Engineer: The target is an N-acetyltransferase from Micromonosporaceae, possibly just one domain. The binder is a nanobody, numbered sequentially along its chain.

Target: MRVRPATVEDAAAIATVHVRTWQLTYRNQIPQVYLEQLDVTTRREQWQRRLRTRPAAVVLVLEHETAGVVGFVAAEAGEVQAIYILPAFQGRGGGRRLMSAALDALRAGGDEGATLWVLATNEPARRFYEAGGWHPDGTTRTEDFGGEPVEELRYRRRSTIAE

Starting nanobody: QVQLVETGGGLVQTGGSLRLSCKASGRTSDIESIGWFRQAPGKERDFVAKIDLSTGIKTYADSVKGRFTISRDNASNMVYLLMNNLKPEDTAVYYCAAGLWFLNGYTNERYFDYWGQGTQVTVSS

Co-folded model of the target and the binder:
């Protein structure tokens, strides 16, 4: 598997990864009605627009030799906004490669560190981030899914210095 | 290309309530989120709340959770901020903002491309 910049032609594959990993990862954390309403066609159009209109934003894909795009990372302005890998391809170092490439790109754009948000209940993701040198910085927020509040924690990590 | 107009600000006593309104007009079909920020004198502009228009997911700053509610009327392109149990520290100029960024969870003001002129909220003791 290799990491490369996304193009507009990747929008359909990114949307599929995005919707499928949300539906699986958050099954017991976000209300089922919201997960079932996720629409790959709508998400494809959103990714197409994003990739076309914000070429300076960091969007990278994890590409498998035969399965195609199996993961992605999106980052901008010192924040990792999304990182997802299809479950069948997790645990192979792809997540670490995606994150490392995103952090390198943010640092090259002038950001000396990065933040991300993770659901407080998402223990596997929290362990992944902590193993990668991320730590909670004490800031929290609430996302509301139709009256069901979900707490998120902000994590922080310094960008690697390459001098 | 997008204009945002806030209304509903004013003077209210501690413990009181206000409802702010934001009307979006112009080329609104590309807007992915609408939110509220606030700025007290001499302070940085802080995130308050946002709603993702495609999912309906709402995000709140920790300082306002349980007291403030964001909502949307799709038919009128109106977004509301209901502010309950107001405190003196809620005193600020409140700004409506709209962004083209569709990923949930982003709250930094740089992800919001369009801004209203602001409406003053003053909470007296």
């Amino acid at each position: 598997m290799r990491v490369r910049p996304a193009t507009v032609e990747d929008a359909a594959a990114i949307a599929t990864v995005h919707v499928r990993t949300w539906q699986l990862t958050y099954r017991n954390q976000i209300p089922q009605v919201y997960l079932e309403q996720l629409d790959v066609t709508t998400r494809r159009e959103q990714w197409q627009r994003r990739l076309r209109t914000r070429p300076a934003a960091v969007v990278l894909v994890l590409e498998h030799e035969t399965a195609g795009v199996v993961g992605f990372v999106a980052a901008e302005a010192g924040e990792v906004q999304a990182i997802y890998i299809l479950p069948a391809f997790q645990g192979r170092g792809g997540g670490r490669r995606l994150m490392s490439a995103a952090l390198d790109a943010l640092r090259a754009g002038g950001d000396e560190g990065a933040t991300l948000w993770v659901l407080a209940t998402n223990e596997p993701a929290r362990r992944f981030y902590e193993a990668g040198g991320w730590h909670p910085d004490g800031t929290t927020r609430t996302e509301d899914f139709g009256g069901e509040p979900v707490e998120e924690l902000r994590y922080r990590r310094r960008s690697t210095i390459a001098e | 290309q997008v204009q945002l107009v806030e209304t509903g600000g004013g003077l209210v006593q501690t413990g009181g309530s206000l409802r702010l309104s934001c009307k979006a007009s112009g080329r609104t079909s590309d807007i992915e989120s609408i939110g509220w920020f606030r700025q007290a004198p001499g302070k940085e502009r802080d995130f308050v709340a946002k709603i993702d228009l495609s999912t309906g997911i709402k995000t709140y700053a920790d300082s306002v959770k349980g007291r403030f509610t964001i909502s949307r009327d799709n038919a009128s392109n109106m977004v509301y901020l209901l502010m309950n149990n107001l405190k003196p520290e809620d005193t600020a100029v409140y700004y409506c903002a709209a962004g083209l960024w569709f990923l949930n969870g982003y709250t930094n003001e740089r992800y919001f491309d369009y801004w209203g002129q602001g409406t003053q909220v003053t909470v007296s003791s």

What is the site like?

Analyst: It spans helices, strands and loops, mixing charged and aromatic side chains. All structures and binding effects here are predictions from modelled interfaces, not measurements.

Engineer: Each trial is compared with the parent, the best design so far. Rate E32L, T59S, N104P and D113S as a modification.

Analyst: Very harmful, the model predicts. In the parent, CDR1's Glu32 and CDR3's Asp113 form salt bridges with target Arg49 and Arg54. CDR2's Thr59 packs against target Arg141 and Glu143, and CDR3's Asn104 hydrogen-bonds to that glutamate. The swaps remove charges and restrict the backbone, but no reliable pose emerges to separate their effects.

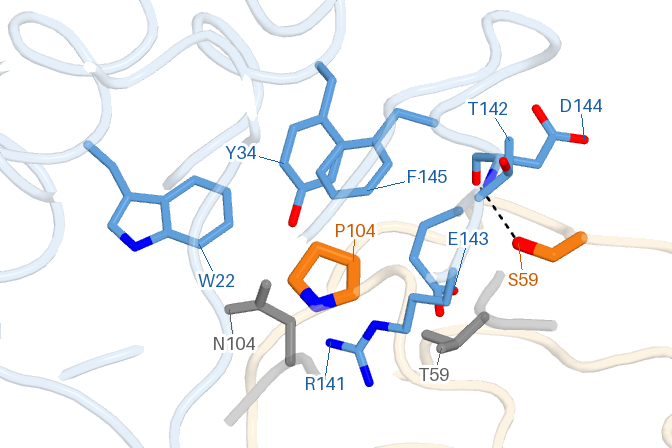
N104P and T59S near target Trp22, Arg141 and Glu143, with old side chains gray, new ones orange and target residues blue. Here and below, any dashes link polar atoms that lie close in one sampled model; the text follows the consensus of the predictions, so the two can differ.

Engineer: Are I57V, T59R and F102I harmful or helpful?

Analyst: Strongly harmful, by prediction. CDR2's Ile57 lies against target Glu143 and Phe145, and CDR3's Phe102 against target Arg43, Gln46, Trp47 and Arg50. Isoleucine may not replace that broad ring, and Arg59 could repel target Arg141. The variant's placement is too uncertain to tell.

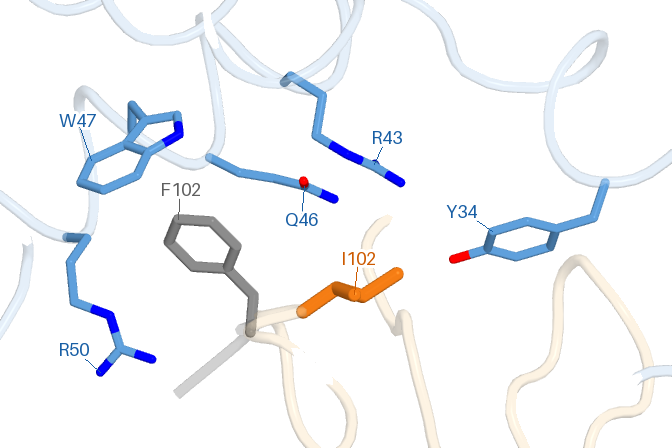
F102I with target Arg43, Gln46, Trp47 and Arg50.

Engineer: Up, down or flat: binding after E32S, T59V, Y106K and Y111R?

Analyst: Predicted far down, with no dependable pose. Besides losing Glu32's charge and Thr59's hydroxyl, the binder gives up CDR3 tyrosines that rest on target Gln81 and Glu76. Their positive replacements may suit this arginine-rich site poorly.

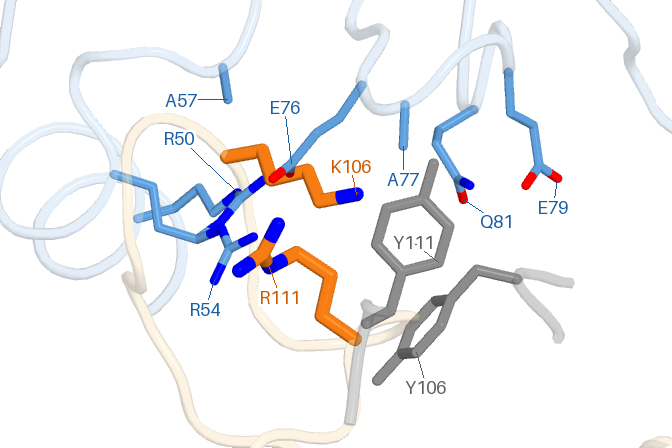
Y106K and Y111R, laid onto the earlier design's pose, near target Glu76, Glu79 and Gln81.

Engineer: Is the binder improved by D30V, F102V, G105W and Y106D?

Analyst: It appears not; modelled binding worsens sharply. CDR1's Asp30 only grazes target Arg49, but CDR3's Gly105 hydrogen-bonds through its backbone to target Arg141 and Glu143. Tryptophan might crowd that spot, while the rings at 102 and 106 disappear. No convincing pose exists to check this.

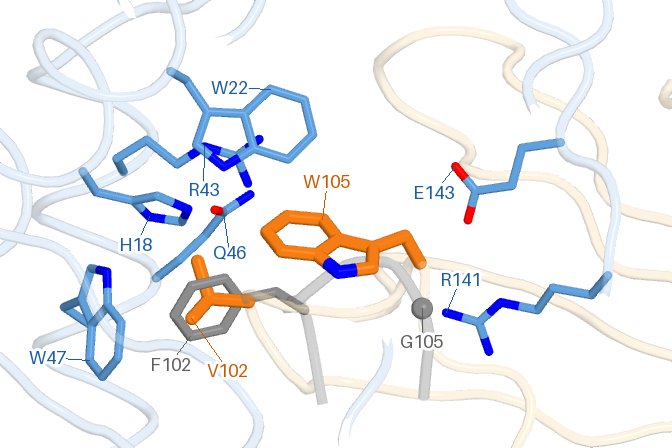
G105W and F102V with target Trp47, Arg141 and Glu143.

Engineer: Rate L103I, N104E, G105S and T107S, all in CDR3.

Analyst: Beneficial, the model suggests, so this becomes the parent. Asn104 bonded to target Glu143; the longer Glu104 instead hydrogen-bonds to target His18, Trp22 and Tyr84. Ser107 turns a faint contact with target Arg141 into a hydrogen bond. Ile103 keeps target Gln81 but leaves Trp47, and Ser105 loses glycine's backbone bonds. The new polar bonds may outweigh those losses, though no swap is isolated.

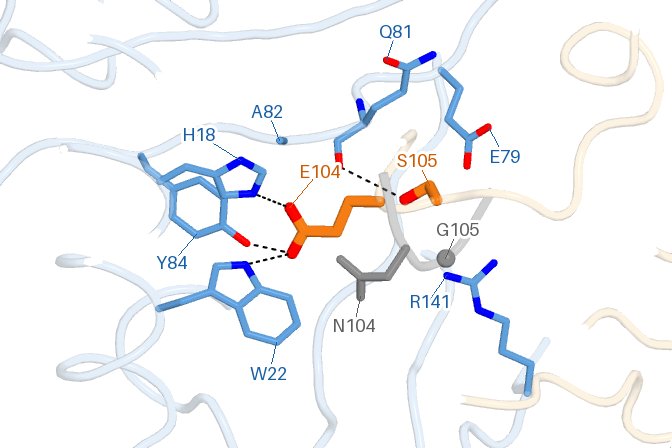
N104E and G105S with target His18, Trp22, Tyr84 and Arg141.

Engineer: Do E104A and Y106W harm or help the complex?

Analyst: They are predicted to harm it badly, leaving no trustworthy pose. Alanine cannot make Glu104's side-chain hydrogen bonds, a plausible cause. Tyr106 now just brushes target Arg141, but tryptophan's bulk could also matter.

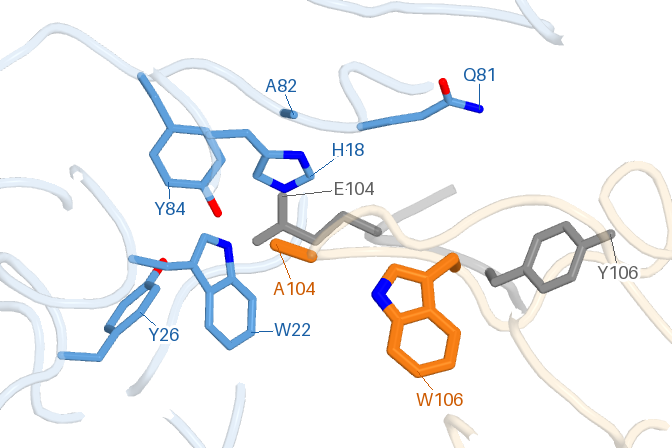
E104A and Y106W with target His18, Trp22 and Tyr84.

Engineer: Which way does binding go after I57S and Y106L?

Analyst: Steeply down, in the prediction. Binder Ile57 sits against target Tyr34, Glu143 and Phe145, and small, polar serine would probably cover those rings poorly. With no settled pose, I cannot separate that from losing the Tyr106 ring.

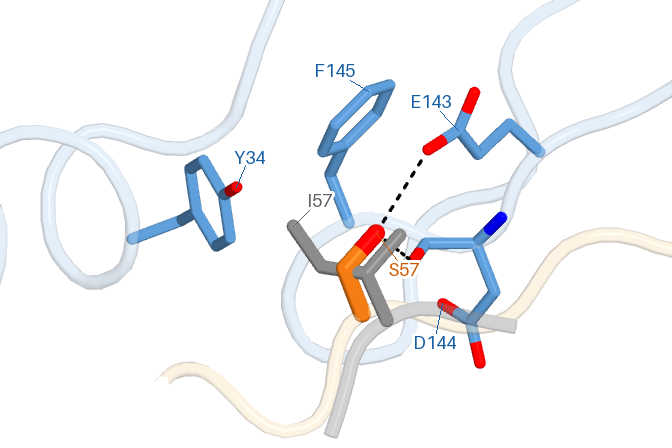
I57S with target Tyr34, Glu143 and Phe145.

Engineer: Do T55E and Y111L improve the binder?

Analyst: It appears so in the model, and both carry forward. CDR2's Thr55 hardly reached target Tyr34; Glu55 hydrogen-bonds to it and forms a salt bridge with target Arg43. Leu111 gives up tyrosine's bonds to target Glu76, Glu79 and Gln81, and packs against Glu76 and Ala77. Binder Asn108 now bonds to target Ala77 and Glu79, perhaps using the freed space.

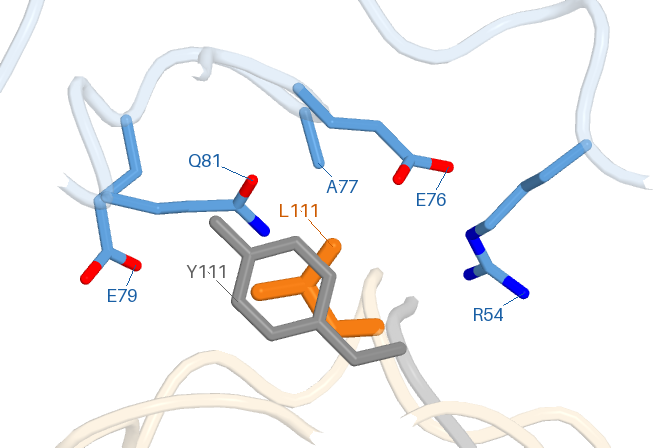
Y111L with target Glu76, Ala77, Glu79 and Gln81.

Engineer: How do you rate E104L, S107V and L111G?

Analyst: Very harmful to predicted binding. Leu104 still touches target Trp22 but loses the hydrogen bonds to it and His18. Val107 touches target Arg141 without serine's bond, and Gly111 abandons the packing on target Glu76 and Ala77. Nonpolar contact seems a poor substitute for those bonds, though the lost packing may contribute.

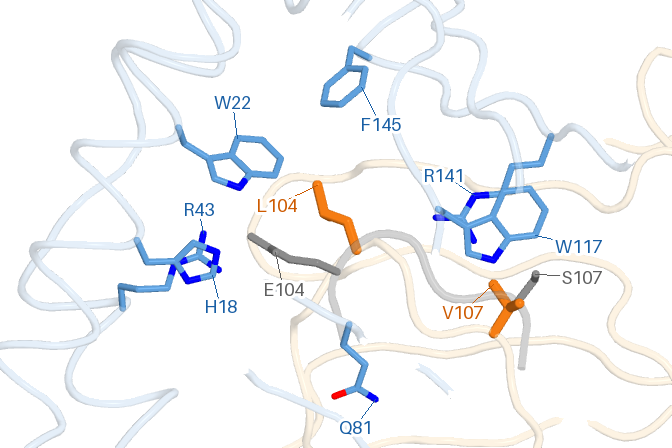
E104L and S107V with target His18, Trp22 and Arg141.

Engineer: Are D52T and Y106L helpful or harmful?

Analyst: Harmful, as computed. Position 52, in CDR2, has no stable target contact either way, and Leu106 loses only tyrosine's slight touch on target Arg141. Binder Trp101 also slips off target Arg49. These contacts explain little.

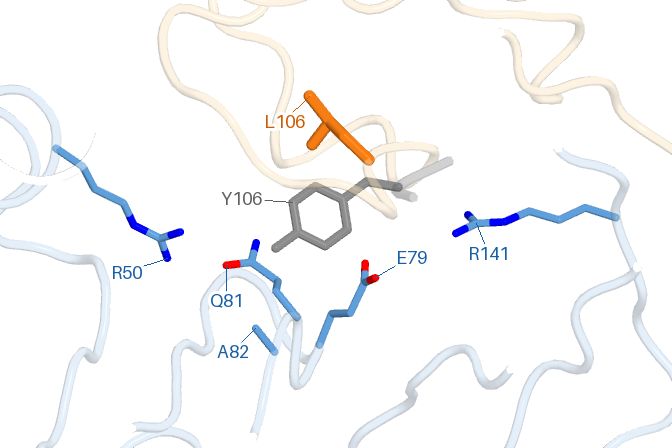
Y106L with target Gln81 and Arg141.

Engineer: Up, down or flat after D52T, I57V and W101T?

Analyst: Predicted up, making a new parent. CDR3's Trp101 lay against target Arg49, Thr53 and Arg54; the smaller Thr101 packs against Arg50 and Arg54 and hydrogen-bonds to Arg54. Binder Phe102 gains a backbone bond to target Arg50, suggesting a closer fit. Val57 keeps target Tyr34 and Phe145, and Thr52 still makes no lasting contact. So D52T and I57V, both in earlier setbacks, are tolerated in this combination.

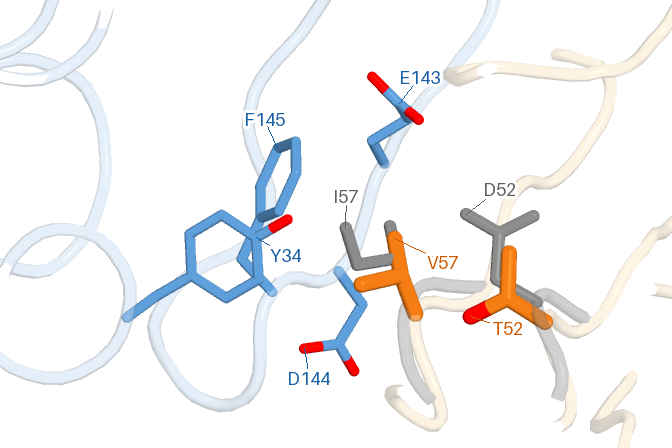
I57V and D52T with target Tyr34 and Phe145.

Engineer: Is the binder better with E104D and S105D?

Analyst: Apparently not; predicted binding drops greatly. Asp104 keeps the charge but loses target His18, Trp22 and a salt bridge with Arg43, so length seems to matter. Ser105 hydrogen-bonded to target Arg141. Asp105 forms a salt bridge there, but sits near target Glu79, which probably repels it.

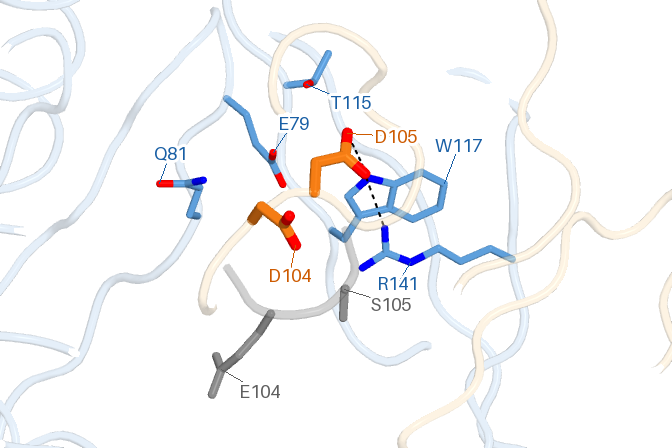
S105D and E104D, with the old binder laid onto the new pose, near target Glu79, Trp117 and Arg141.

Engineer: Rate S54G, L100Y, I103F and Y106R.

Analyst: Most likely very harmful, going by the model. In CDR3, Tyr100 loses leucine's backbone bond to target Arg49, and Phe103 moves to target His18, leaving isoleucine's place against Arg50, Arg54 and Gln81. Arg106 pairs with target Glu79 but approaches the like-charged Arg141. CDR2's Gly54 loses only a faint touch on target Gln46. Binder Thr101 also loses its packing, suggesting the larger residues displace the loop.

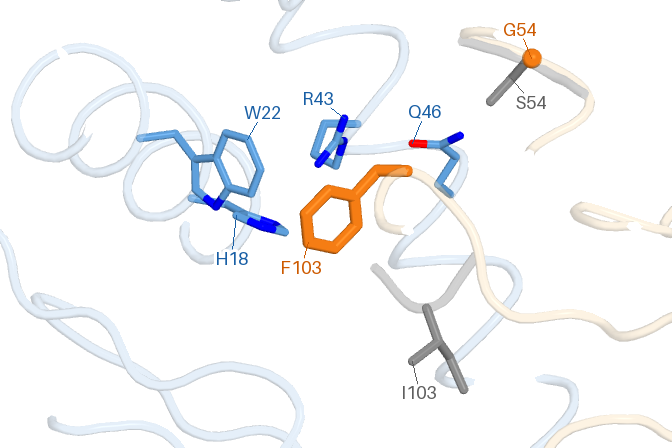
I103F and S54G, with the old binder laid onto the new pose, near target His18, Trp22 and Gln46.

Engineer: Do T59D and L100I help or harm?

Analyst: The predicted harm is large. Binder Thr59 packs against target Arg141 and Glu143 and now hydrogen-bonds to Glu143. Asp59 loses that bond and puts negative charge beside target Glu143 and Glu152. Ile100 preserves the backbone bond to target Arg49, so repulsion is the likelier cause.

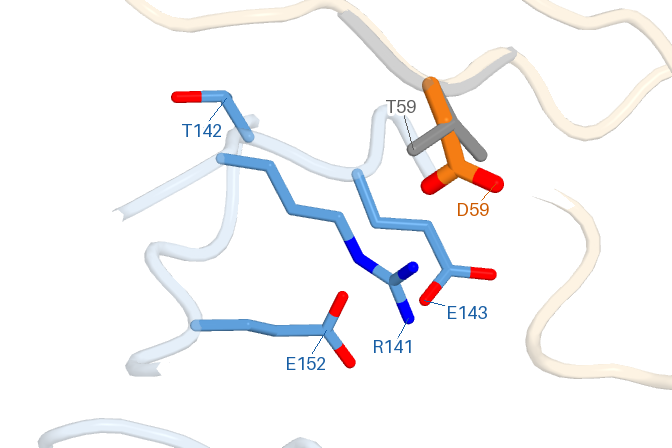
T59D with target Arg141, Glu143 and Glu152.

Engineer: Binding after I103Y, S107G and L111F: up, down or flat?

Analyst: Down, by prediction. Tyr103 adds hydrogen bonds to target Arg54 and Glu76, and Phe111 extends leucine's packing to target Glu79 and Gln81. But Gly107 loses the bond to target Arg141, and binder Asn108 loses its bond to Glu79. The added bulk apparently does not repay those losses.

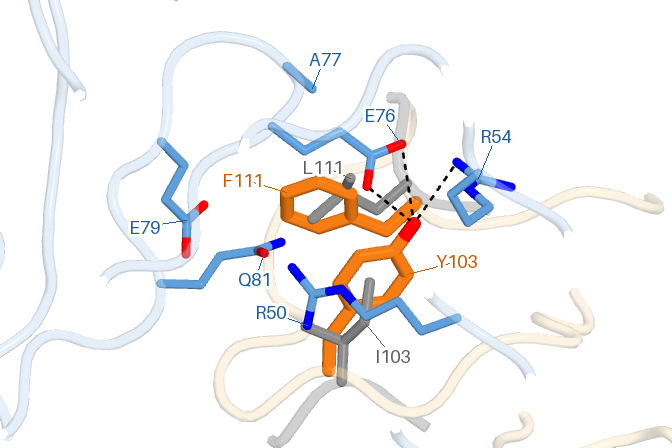
L111F and I103Y with target Arg54, Glu76, Glu79 and Gln81.

Engineer: Is the binder improved by E32Y and S33A, in CDR1?

Analyst: It appears so computationally, and both are kept. Tyr32 gives up the salt bridge with target Arg49 and only skims Gln46, while position 33 makes no lasting contact before or after. Binder Phe102 gains packing on target His18, and Glu55 loses its bond to target Tyr34. The contacts don't clearly explain the gain.

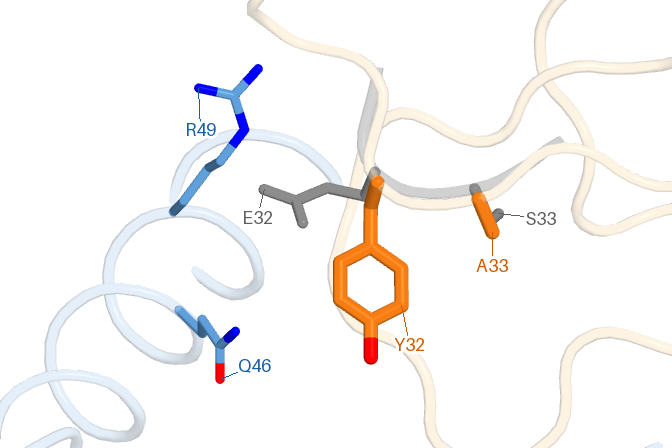
E32Y and S33A with target Gln46 and Arg49.

Engineer: Which design is best overall?

Analyst: That last one, with a confidently modelled interface and predicted binding far better than the start. It carries E32Y, S33A, D52T, T55E, I57V, W101T, L103I, N104E, G105S, T107S and Y111L.

Final nanobody: QVQLVETGGGLVQTGGSLRLSCKASGRTSDIYAIGWFRQAPGKERDFVAKITLSEGVKTYADSVKGRFTISRDNASNMVYLLMNNLKPEDTAVYYCAAGLTFIESYSNERLFDYWGQGTQVTVSS

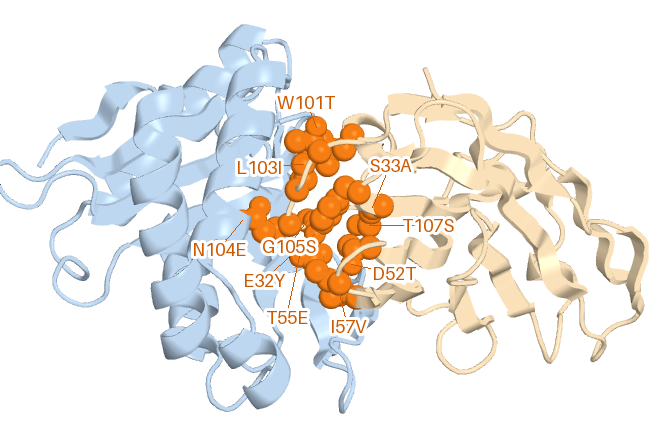
The whole final complex, target pale blue and binder pale orange, with side chains that differ from the start as orange spheres.

Engineer: What does this target want from a binder?

Analyst: The predictions favor a CDR3 with phenylalanine at 102 against target His18, Arg43, Gln46 and Trp47, flanked by compact Thr101 and Ile103 against target Arg50 and Arg54. They favor glutamate at 104 reaching target His18, and small hydroxyl side chains at 105 and 107 for target Arg141. Binder Asn108, Arg110 and Leu111 cover the region around target Ala77, while binder Asp113 pairs with target Arg54.

In CDR2, they favor a branched hydrophobic residue at 57 against target Tyr34 and Phe145, and threonine at 59 beside target Glu143. Binder Lys50 pairs with that glutamate, and the backbones of binder Lys58 and Tyr60 bond to target Asp144 and Thr142.

The models argue against acids at 59 or 105, shorter or nonpolar replacements for Glu104, aromatic bulk at 103, and replacing Phe102 or Tyr106. Because the swaps come in groups, each of these preferences is an inference.